# Reading a nanobody interface on a pineapple dynein light chain

The starting design is a nanobody, a single-domain binder of 114 residues. Its target is a dynein light chain from pineapple (*Ananas comosus*), a relative of the small subunits found in dynein motor complexes. The sequence shown may be one domain of it.

Target sequence: MAEGAAASVARLRVSDNNRKKPAAKITLKSADMAEEMREEVFCCARAAFDGHAMEKDVAEYIKKEFDRNHGPTWHCIVGGNFGSFVTHETNHFIYFYIESKAGLLFKSG

Starting binder sequence: DVQLQESGGGLVQAGGSLRLSCAASGSLSSFIYVGWWRQAPGKEREFVARIARDGSIRLADSVKGRFTISIDSAENTLALQMNRLKPEDTAVYYCFALGYPPYWGQGTQVTVSS

The two are predicted to dock like this:
């Protein structure tokens, strides 16, 4: 069952006896973004949080990855609790939580 | 780290066919999905096709009926068969593997002349 078991990232369990880490819980709050790009955001964010302790470094990682792979100009904010309102290009906005942290990523410029 | 290497791009007349391949240094079955995106001059990178881990396939509406995506497990390669090509299909085509982190190839140019 380990191979192909979860189909979804949320299916990971203790039984694998493995060095694999349970995937961080992601909650989509709002999006104007195609499904495949939303999935890319979630994976990029997980990698960013795995590799960086400071929220500013997480935000920078995500912003730079999206600038490189999808063209400028992206903006990213990561933090505990914040309000925001932004103007963004159509199909280039996402607001989500990864565990207890909010992430905002959008393209404008 | 996983490396993705595209091949098969080139110049083709409208109505023609090309087959793109993407070789991966790690098992393609380990990703959430693997697929293709493309970027035409002056345009944003856009989704083309993907195969998810559960075998499900999705194609962008603009290529349905013309493009086919597949995985060759023995060779650990992802393929995109492109038939009935149009000038509008001219773009750099990128192999993409969705994992933690996501991985992109360097791209291969496809040019469709009329």
């Amino acid at each position: 069952m380990a191979e192909g078991a979860a189909a979804s990232v949320a299916r990971l369990r203790v039984s694998d006896n493995n060095r694999k880490k349970p995937a961080a819980k992601i909650t989509l709050k709002s999006a104007d973004m195609a499904e495949e790009m939303r999935e890319e955001v979630f994976c990029c964010a997980r990698a960013a949080f795995d590799g960086h302790a400071m929220e500013k470094d997480v935000a920078e990682y995500i912003k730079k990855e999206f600038d490189r792979n999808h063209g400028p100009t992206w903006h990213c904010i990561v933090g505990g609790n914040f309000g925001s309102f932004v103007t963004h290009e159509t199909n280039h906005f996402i607001y989500f939580y990864i565990e207890s942290k909010a992430g905002l990523l959008f393209k404008s410029g | 780290d996983v490396q993705l290497q595209e091949s098969g791009g080139g110049l083709v007349q409208a109505g023609g066919s090309l087959r793109l391949s993407c070789a991966a240094s790690g098992s393609l079955s380990s990703f959430i999905y693997v697929g293709w995106w493309r970027q035409a001059p002056g345009k944003e990178r856009e989704f083309v096709a993907r195969i998810a881990r559960d075998g499900s396939i999705r194609l962008a509406d603009s290529v349905k009926g013309r493009f086919t995506i597949s995985i060759d497990s023995a060779e650990n390669t992802l393929a995109l068969q492109m038939n009935r090509l149009k000038p509008e299909d001219t773009a750099v085509y990128y192999c993409f593997a969705l994992g933690y982190p996501p991985y992109w190839g360097q791209g291969t140019q496809v040019t469709v002349s009329s």

Residues are numbered sequentially along each chain. Everything said here about structure or binding comes from computation, not from measurement, and whether any of these designs really binds is unknown.

In the model, the binder sits against a helical face of the target that is rich in glutamate: Glu35, Glu36, Glu39 and Glu40, with Met37, Cys43, Cys44, Arg46 and Ala47 close by. The binder's CDR3 supplies a mostly apolar patch. Phe96 packs on target Glu40, Leu98 on Glu39, Glu40 and Cys43, Tyr100 on Cys43 and Arg46, Pro101 on Ala47, and Pro102 on Cys43. In CDR2, Arg58 forms a salt bridge with Glu36. In CDR1, Tyr33 hydrogen-bonds to the backbone of Glu36. The framework joins in too: Trp37 packs on Glu36, Met37 and His70, while Glu44 pairs with Lys107.

Each trial changes the running best, which at first is this starting design.

## Trial 1: proline 102 to alanine

You are deciding whether to order the variant with proline 102, in CDR3, replaced by alanine. Is it predicted to bind the target better or worse than the running best?

Worse; predicted binding drops, and the running best stays as it is. Pro102 packs on the target's Cys43, whereas Ala102 keeps no steady contact. The smaller side chain probably leaves too little apolar surface to reach the target.

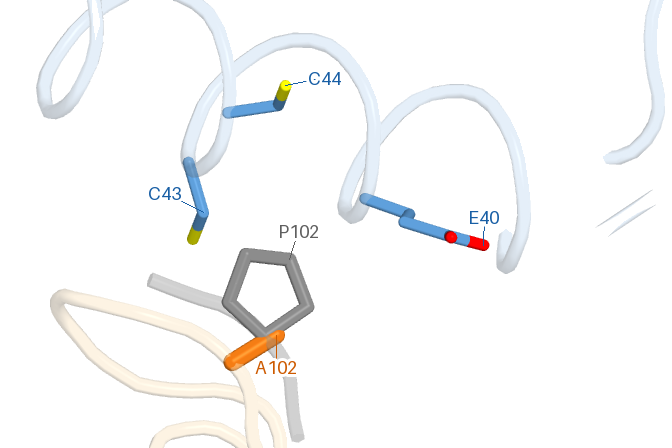
Close-up of proline 102 to alanine, with the old side chain in gray, the new one in orange and the target's Glu40, Cys43 and Cys44 in blue. Dashes in these pictures mark polar contacts in a single prediction; only those that persist from model to model count as bonds in the text.

## Trial 2: proline 102 to arginine

Characterise the predicted binding outcome of changing proline 102 to arginine.

Badly impaired binding, so the replacement is not kept. The packing of Pro102 on Cys43 has no dependable successor, because the model cannot place this variant on the target with confidence. A long, charged side chain likely suits this apolar contact poorly, even with glutamates in the neighbourhood.

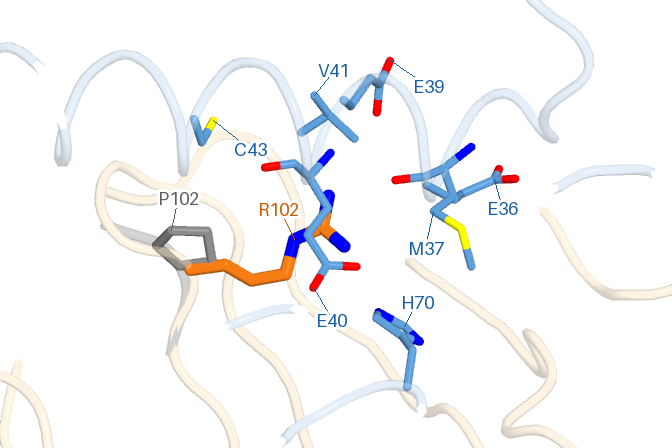
Proline 102 to arginine, laid onto the earlier design's pose, with the target's Glu36, Met37, Glu39, Glu40, Val41, Cys43 and His70.

## Trial 3: alanine 52 to glycine

What is the expected affinity change when alanine 52, in CDR2, becomes glycine?

An increase; the variant is predicted to bind better and becomes the running best, carrying Gly52 forward. Neither alanine nor glycine touches the target steadily here, so any benefit must be indirect. Elsewhere in the binder, Arg50 gains salt bridges with the target's Glu35 and Glu39, and Ile32 comes to pack on Leu12. Those new contacts may account for the gain, though the model does not show how the replacement brings them about.

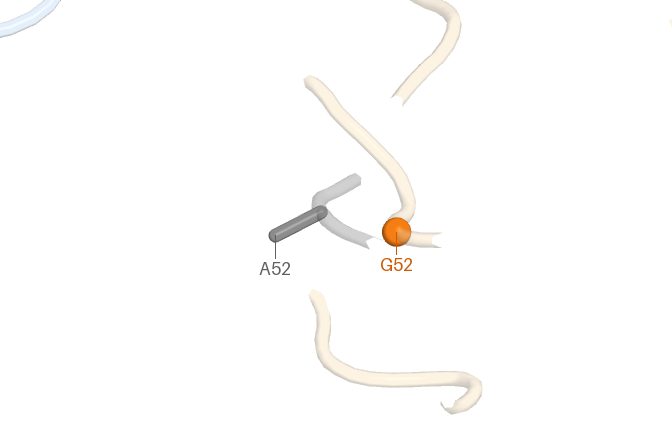
Close-up of alanine 52 to glycine, where no target residue is close enough to be drawn.

## Trial 4: phenylalanine 96 to serine

If you tried phenylalanine 96 to serine in CDR3, what outcome for binding would you anticipate?

A steep predicted decline, and the running best is unchanged. Phe96 packs on the target's Glu40; with Ser96, no trustworthy placement of the binder emerges. Serine is small and polar, so it presumably cannot replace the broad contact of the aromatic ring.

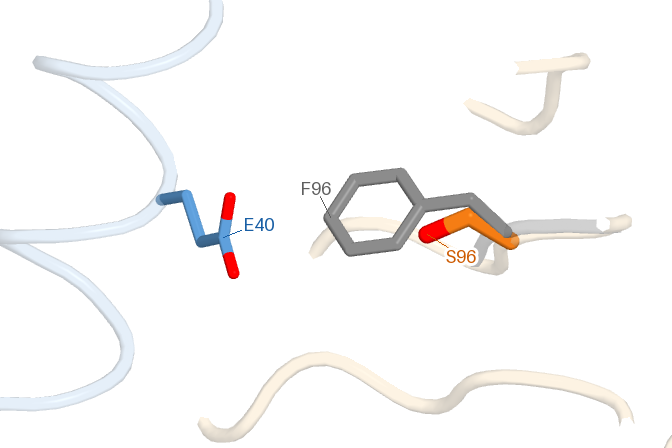
Phenylalanine 96 to serine, laid onto the earlier design's pose, with the target's Glu40.

## Trial 5: arginine 50 to phenylalanine

Would the variant with arginine 50, in CDR2, changed to phenylalanine be worth ordering, or is it predicted to bind worse than the running best?

It is predicted to bind far worse, and Arg50 stays. In the running best, that arginine forms salt bridges with three target glutamates, Glu35, Glu36 and Glu39. Phenylalanine carries no charge to answer them, which probably explains why the modelled complex loses its well-defined arrangement.

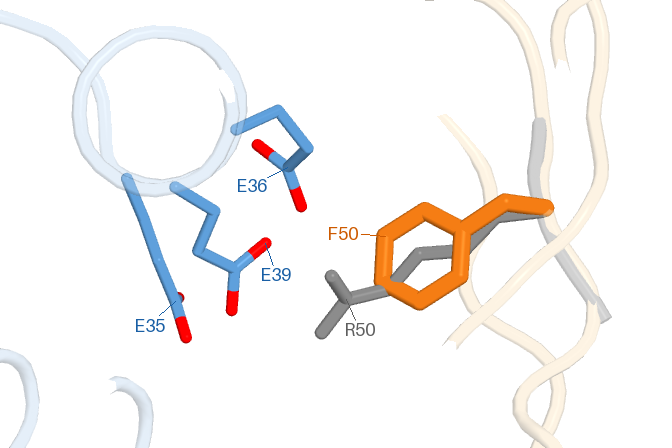
Arginine 50 to phenylalanine, laid onto the earlier design's pose, with the target's Glu35, Glu36 and Glu39.

## Trial 6: tyrosine 33 to phenylalanine

Characterise the predicted binding outcome of replacing tyrosine 33, in CDR1, with phenylalanine.

Impaired binding; the running best keeps its tyrosine. Tyr33 makes only slight contact with the target's Glu36 and Glu39, and Phe33 grazes Glu39 alone. The replacement removes just a hydroxyl group, so the loss of polarity beside these glutamates may be what hurts, but the contact change is small and the explanation tentative.

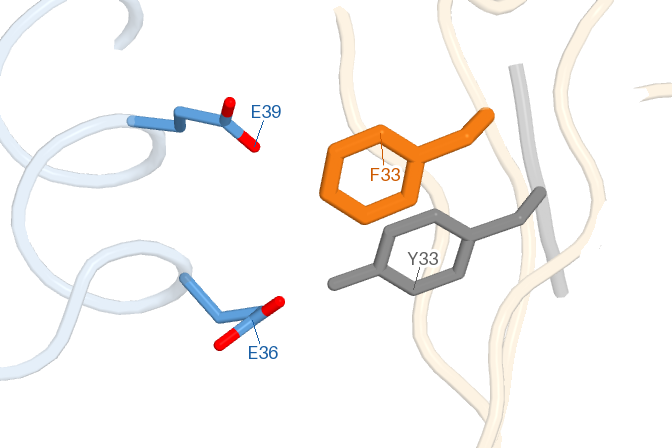
Close-up of tyrosine 33 to phenylalanine, with the target's Glu36 and Glu39.

## Trial 7: arginine 50 to glutamine

What affinity change is expected if arginine 50 becomes glutamine?

A large decrease, so arginine remains. Glutamine is polar and fairly long, but it is neutral, and the salt bridges with the target's Glu35, Glu36 and Glu39 cannot form. The model again fails to settle on a reliable binding arrangement. Polarity alone seems not to be enough here.

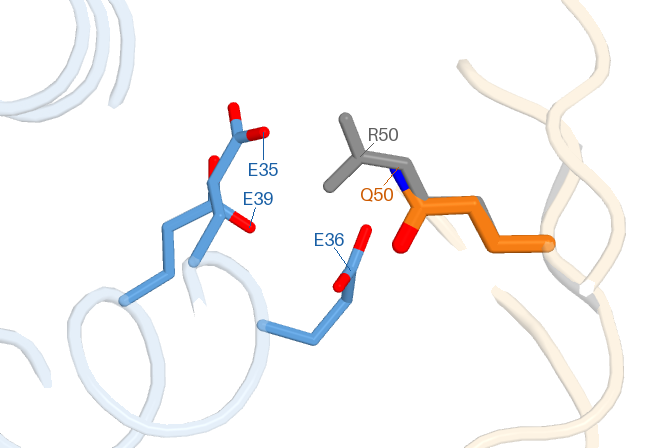
Arginine 50 to glutamine, laid onto the earlier design's pose, with the target's Glu35, Glu36 and Glu39.

## Trial 8: arginine 50 to lysine

If you tried arginine 50 to lysine, what would you anticipate for binding?

A predicted improvement; Lys50 joins Gly52 in the new running best. Lysine keeps the positive charge, with salt bridges to the target's Glu36 and Glu39 and packing on Glu36, though the one to Glu35 is gone. Nearby, the binder's Tyr33 gains a hydrogen bond to Glu39. Keeping the charge fits the result, while the edge over arginine may come from this rearranged set of contacts.

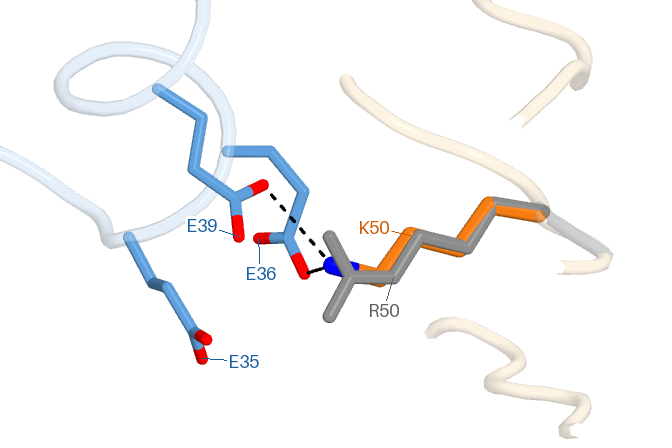
Close-up of arginine 50 to lysine, with the old binder laid onto the new pose and the target's Glu35, Glu36 and Glu39 drawn.

## Trial 9: proline 101 to leucine

Does the variant with proline 101, in CDR3, changed to leucine look better or worse than the running best?

Far worse by prediction, and it is set aside. Leu101 still packs on the target's Ala47, as Pro101 does, so the local contact does not explain the drop. The whole pose shifts, however. Tyr33 loses its hydrogen bond to Glu39, Tyr100 its packing on Arg46, and Pro102 its packing on Cys44. New contacts from Arg58 to Glu36 and from Tyr100 to the target's Asp50 do not make up for this. The bulkier leucine may be hard to accommodate.

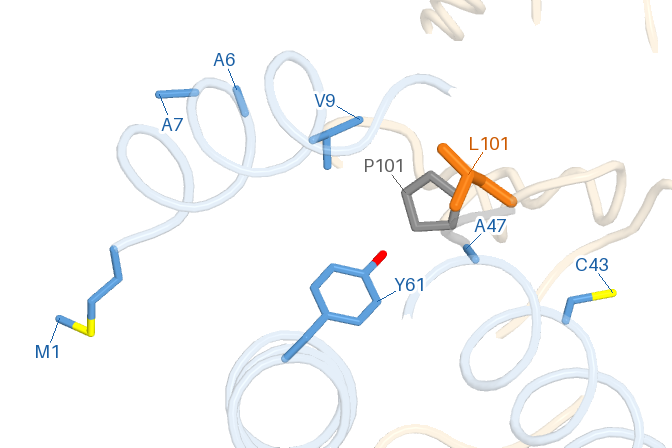
Close-up of proline 101 to leucine, with the target's Met1, Ala6, Ala7, Val9, Cys43, Ala47 and Tyr61.

## Trial 10: proline 101 to isoleucine

Characterise the predicted binding outcome of proline 101 to isoleucine.

Strongly impaired binding, leaving the running best as it was. Ile101 only brushes the target's Ala47 and Tyr61. Tyr33 loses its hydrogen bond to Glu39, Phe96 its packing on Glu40, and Tyr100 its packing on Arg46, while Tyr100 gains a hydrogen bond to the target's Asp50. As with leucine, a larger apolar side chain appears to disturb its neighbours more than it helps.

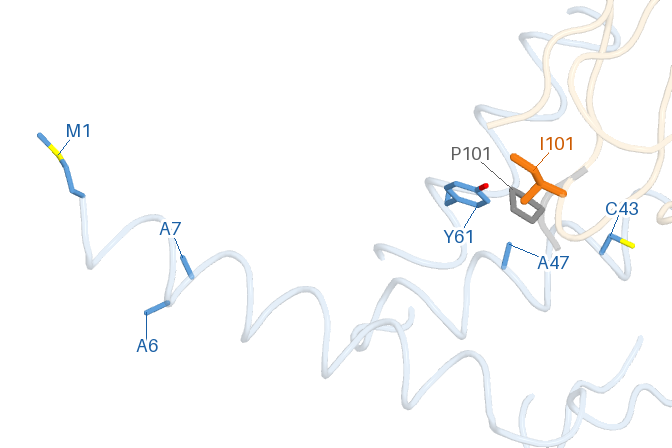
Close-up of proline 101 to isoleucine, with the target's Met1, Ala6, Ala7, Cys43, Ala47 and Tyr61.

## Trial 11: serine 29 to aspartate

What affinity change is expected for serine 29, in CDR1, to aspartate?

None to speak of, by prediction, and the replacement is not carried forward. Neither side chain has a steady contact with the target. The pose moves somewhat, but the contacts give no further account of the result. An added negative charge might seem risky against so many glutamates, yet here it is probably too remote to matter.

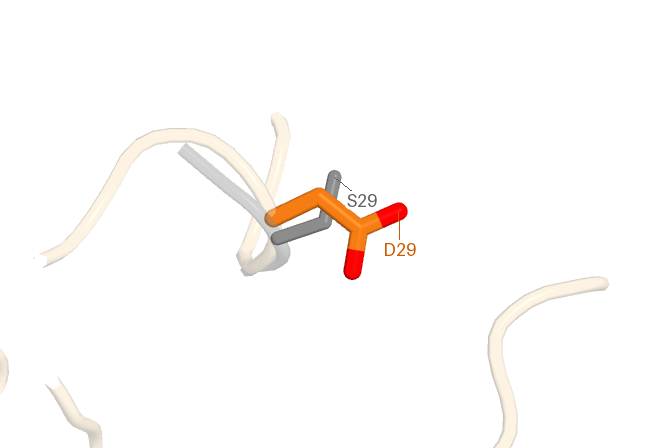
Close-up of serine 29 to aspartate, where no target residue is close enough to be drawn.

## Trial 12: arginine 58 to tyrosine

If you tried arginine 58 to tyrosine in CDR2, what outcome would you anticipate?

A large predicted decline, so Arg58 stays. It forms a salt bridge with the target's Glu36, and the tyrosine variant yields no dependable model of the complex. Tyrosine offers an aromatic ring but no positive charge, which is likely the missing ingredient.

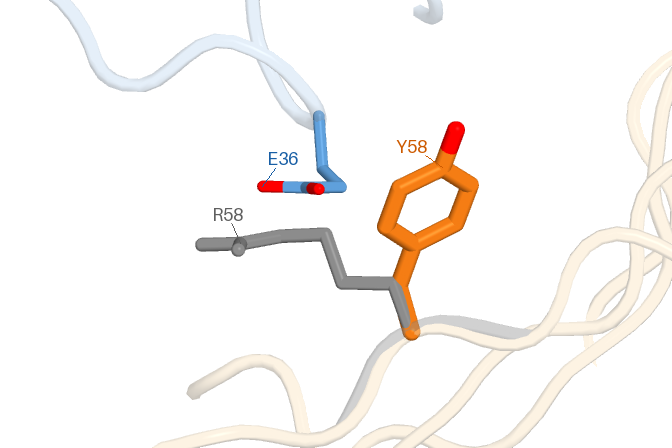
Arginine 58 to tyrosine, laid onto the earlier design's pose, with the target's Glu36.

## Trial 13: tyrosine 100 to glycine

Should you order the variant with tyrosine 100, in CDR3, changed to glycine, or is it predicted to bind worse than the running best?

Much worse is the prediction, and tyrosine is retained. Tyr100 packs on the target's Cys43 and Arg46 and hydrogen-bonds to Arg46; Gly100 merely skims Cys43 and Ala47. The pose shifts, and Pro102 loses its packing on Cys43 and Trp104 its hydrogen bond to Glu40. Removing the whole side chain probably leaves a gap in the contact surface.

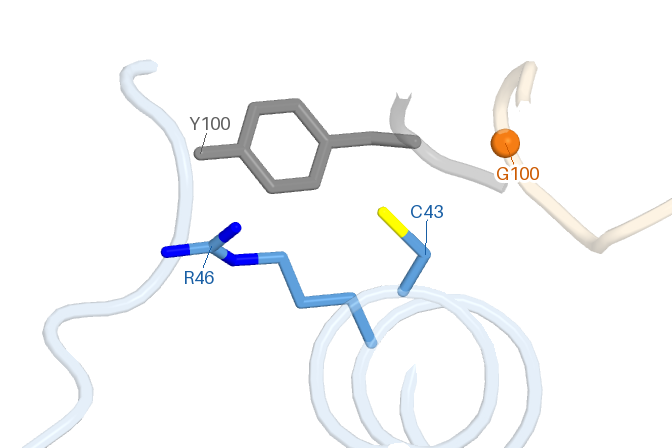
Close-up of tyrosine 100 to glycine, with the target's Cys43 and Arg46.

## Trial 14: tyrosine 100 to leucine

Characterise the predicted binding outcome of tyrosine 100 to leucine.

Essentially unchanged binding, so the running best keeps Tyr100. Leu100 still packs on Cys43 and Arg46 but gives up the hydrogen bond to Arg46. Tyr33's bond to Glu39 and Pro101's packing on Ala47 also disappear. Apolar bulk seems to matter more at this position than the hydroxyl group.

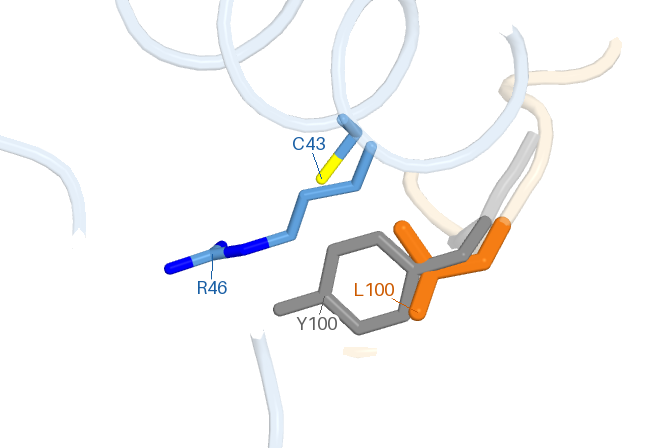
Close-up of tyrosine 100 to leucine, with the target's Cys43 and Arg46.

## Trial 15: leucine 98 to arginine

What is the expected affinity change for leucine 98, in CDR3, to arginine?

A large decrease; Leu98 remains. It packs on the target's Glu39 and Cys43, and with arginine the model finds no binding arrangement it can trust. Nearby glutamates do not rescue the change, perhaps because a charged group is a poor substitute for apolar packing here.

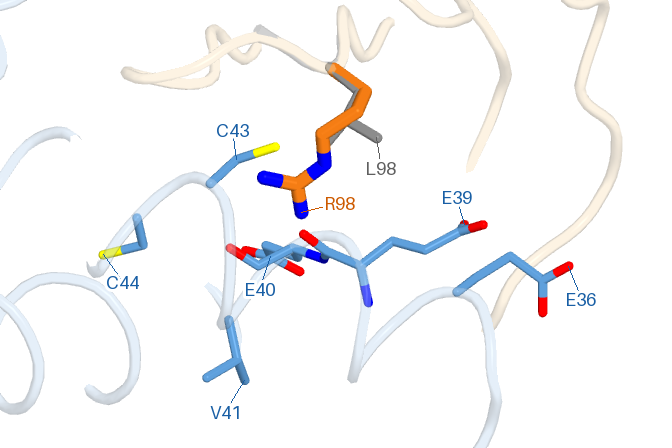
Leucine 98 to arginine, laid onto the earlier design's pose, with the target's Glu36, Glu39, Glu40, Val41, Cys43 and Cys44.

## Trial 16: arginine 53 to phenylalanine

If you tried arginine 53 to phenylalanine in CDR2, what would you anticipate for binding?

A predicted improvement, and Phe53 enters the running best beside Gly52 and Lys50. Neither the old nor the new side chain touches the target steadily. The one recorded gain is Tyr33 packing on Glu39, which may contribute but hardly settles the cause.

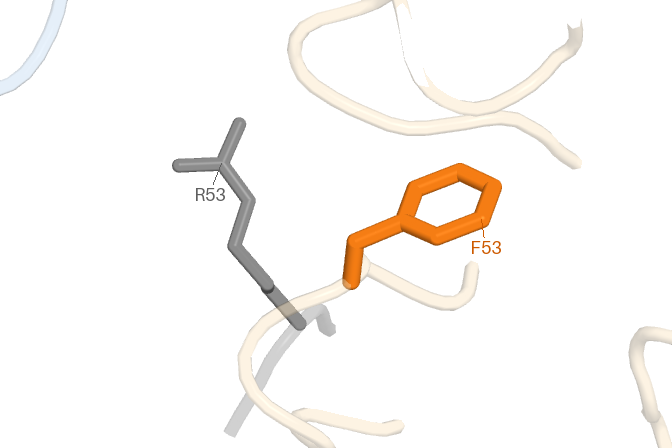
Close-up of arginine 53 to phenylalanine, where no target residue is close enough to be drawn.

## The overall best and what this target wants

The last running best is the overall best. It carries alanine 52 to glycine, arginine 50 to lysine and arginine 53 to phenylalanine, and is predicted to bind far better than the starting design.

Final binder sequence: DVQLQESGGGLVQAGGSLRLSCAASGSLSSFIYVGWWRQAPGKEREFVAKIGFDGSIRLADSVKGRFTISIDSAENTLALQMNRLKPEDTAVYYCFALGYPPYWGQGTQVTVSS

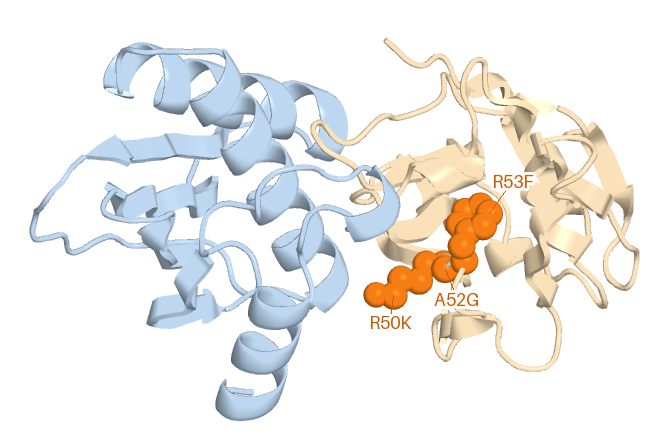
The whole final complex, with the target in pale blue, the binder in pale orange and the side chains that differ from the start as orange spheres.

The predictions favor positive charge in CDR2 facing the target's glutamates. Position 50 wants lysine, with arginine next; neutral glutamine and phenylalanine both fail there. Position 58 favors arginine over tyrosine.

CDR3 calls for a different chemistry. Leucine at 98 and phenylalanine at 96 supply packing that arginine and serine, respectively, do not replace. Position 100 needs a sizeable side chain, with tyrosine and leucine about equal and glycine poor. Proline is favored at 101 over leucine and isoleucine, and at 102 over alanine and, by a wider margin, arginine. In CDR1, tyrosine at 33 is preferred to phenylalanine.

Positions 52 and 53 improve the predictions without steady target contacts of their own, so their lessons are less certain, while aspartate at 29 makes little difference. Framework residues Trp37, Glu44, Arg45, Phe47 and Trp104 also line the modelled interface, but none is varied here, so their importance remains untested.

The predictions therefore advise against removing positive charge at 50 or 58, placing arginine in the apolar CDR3 patch at 98 or 102, or trimming the side chains that fill it.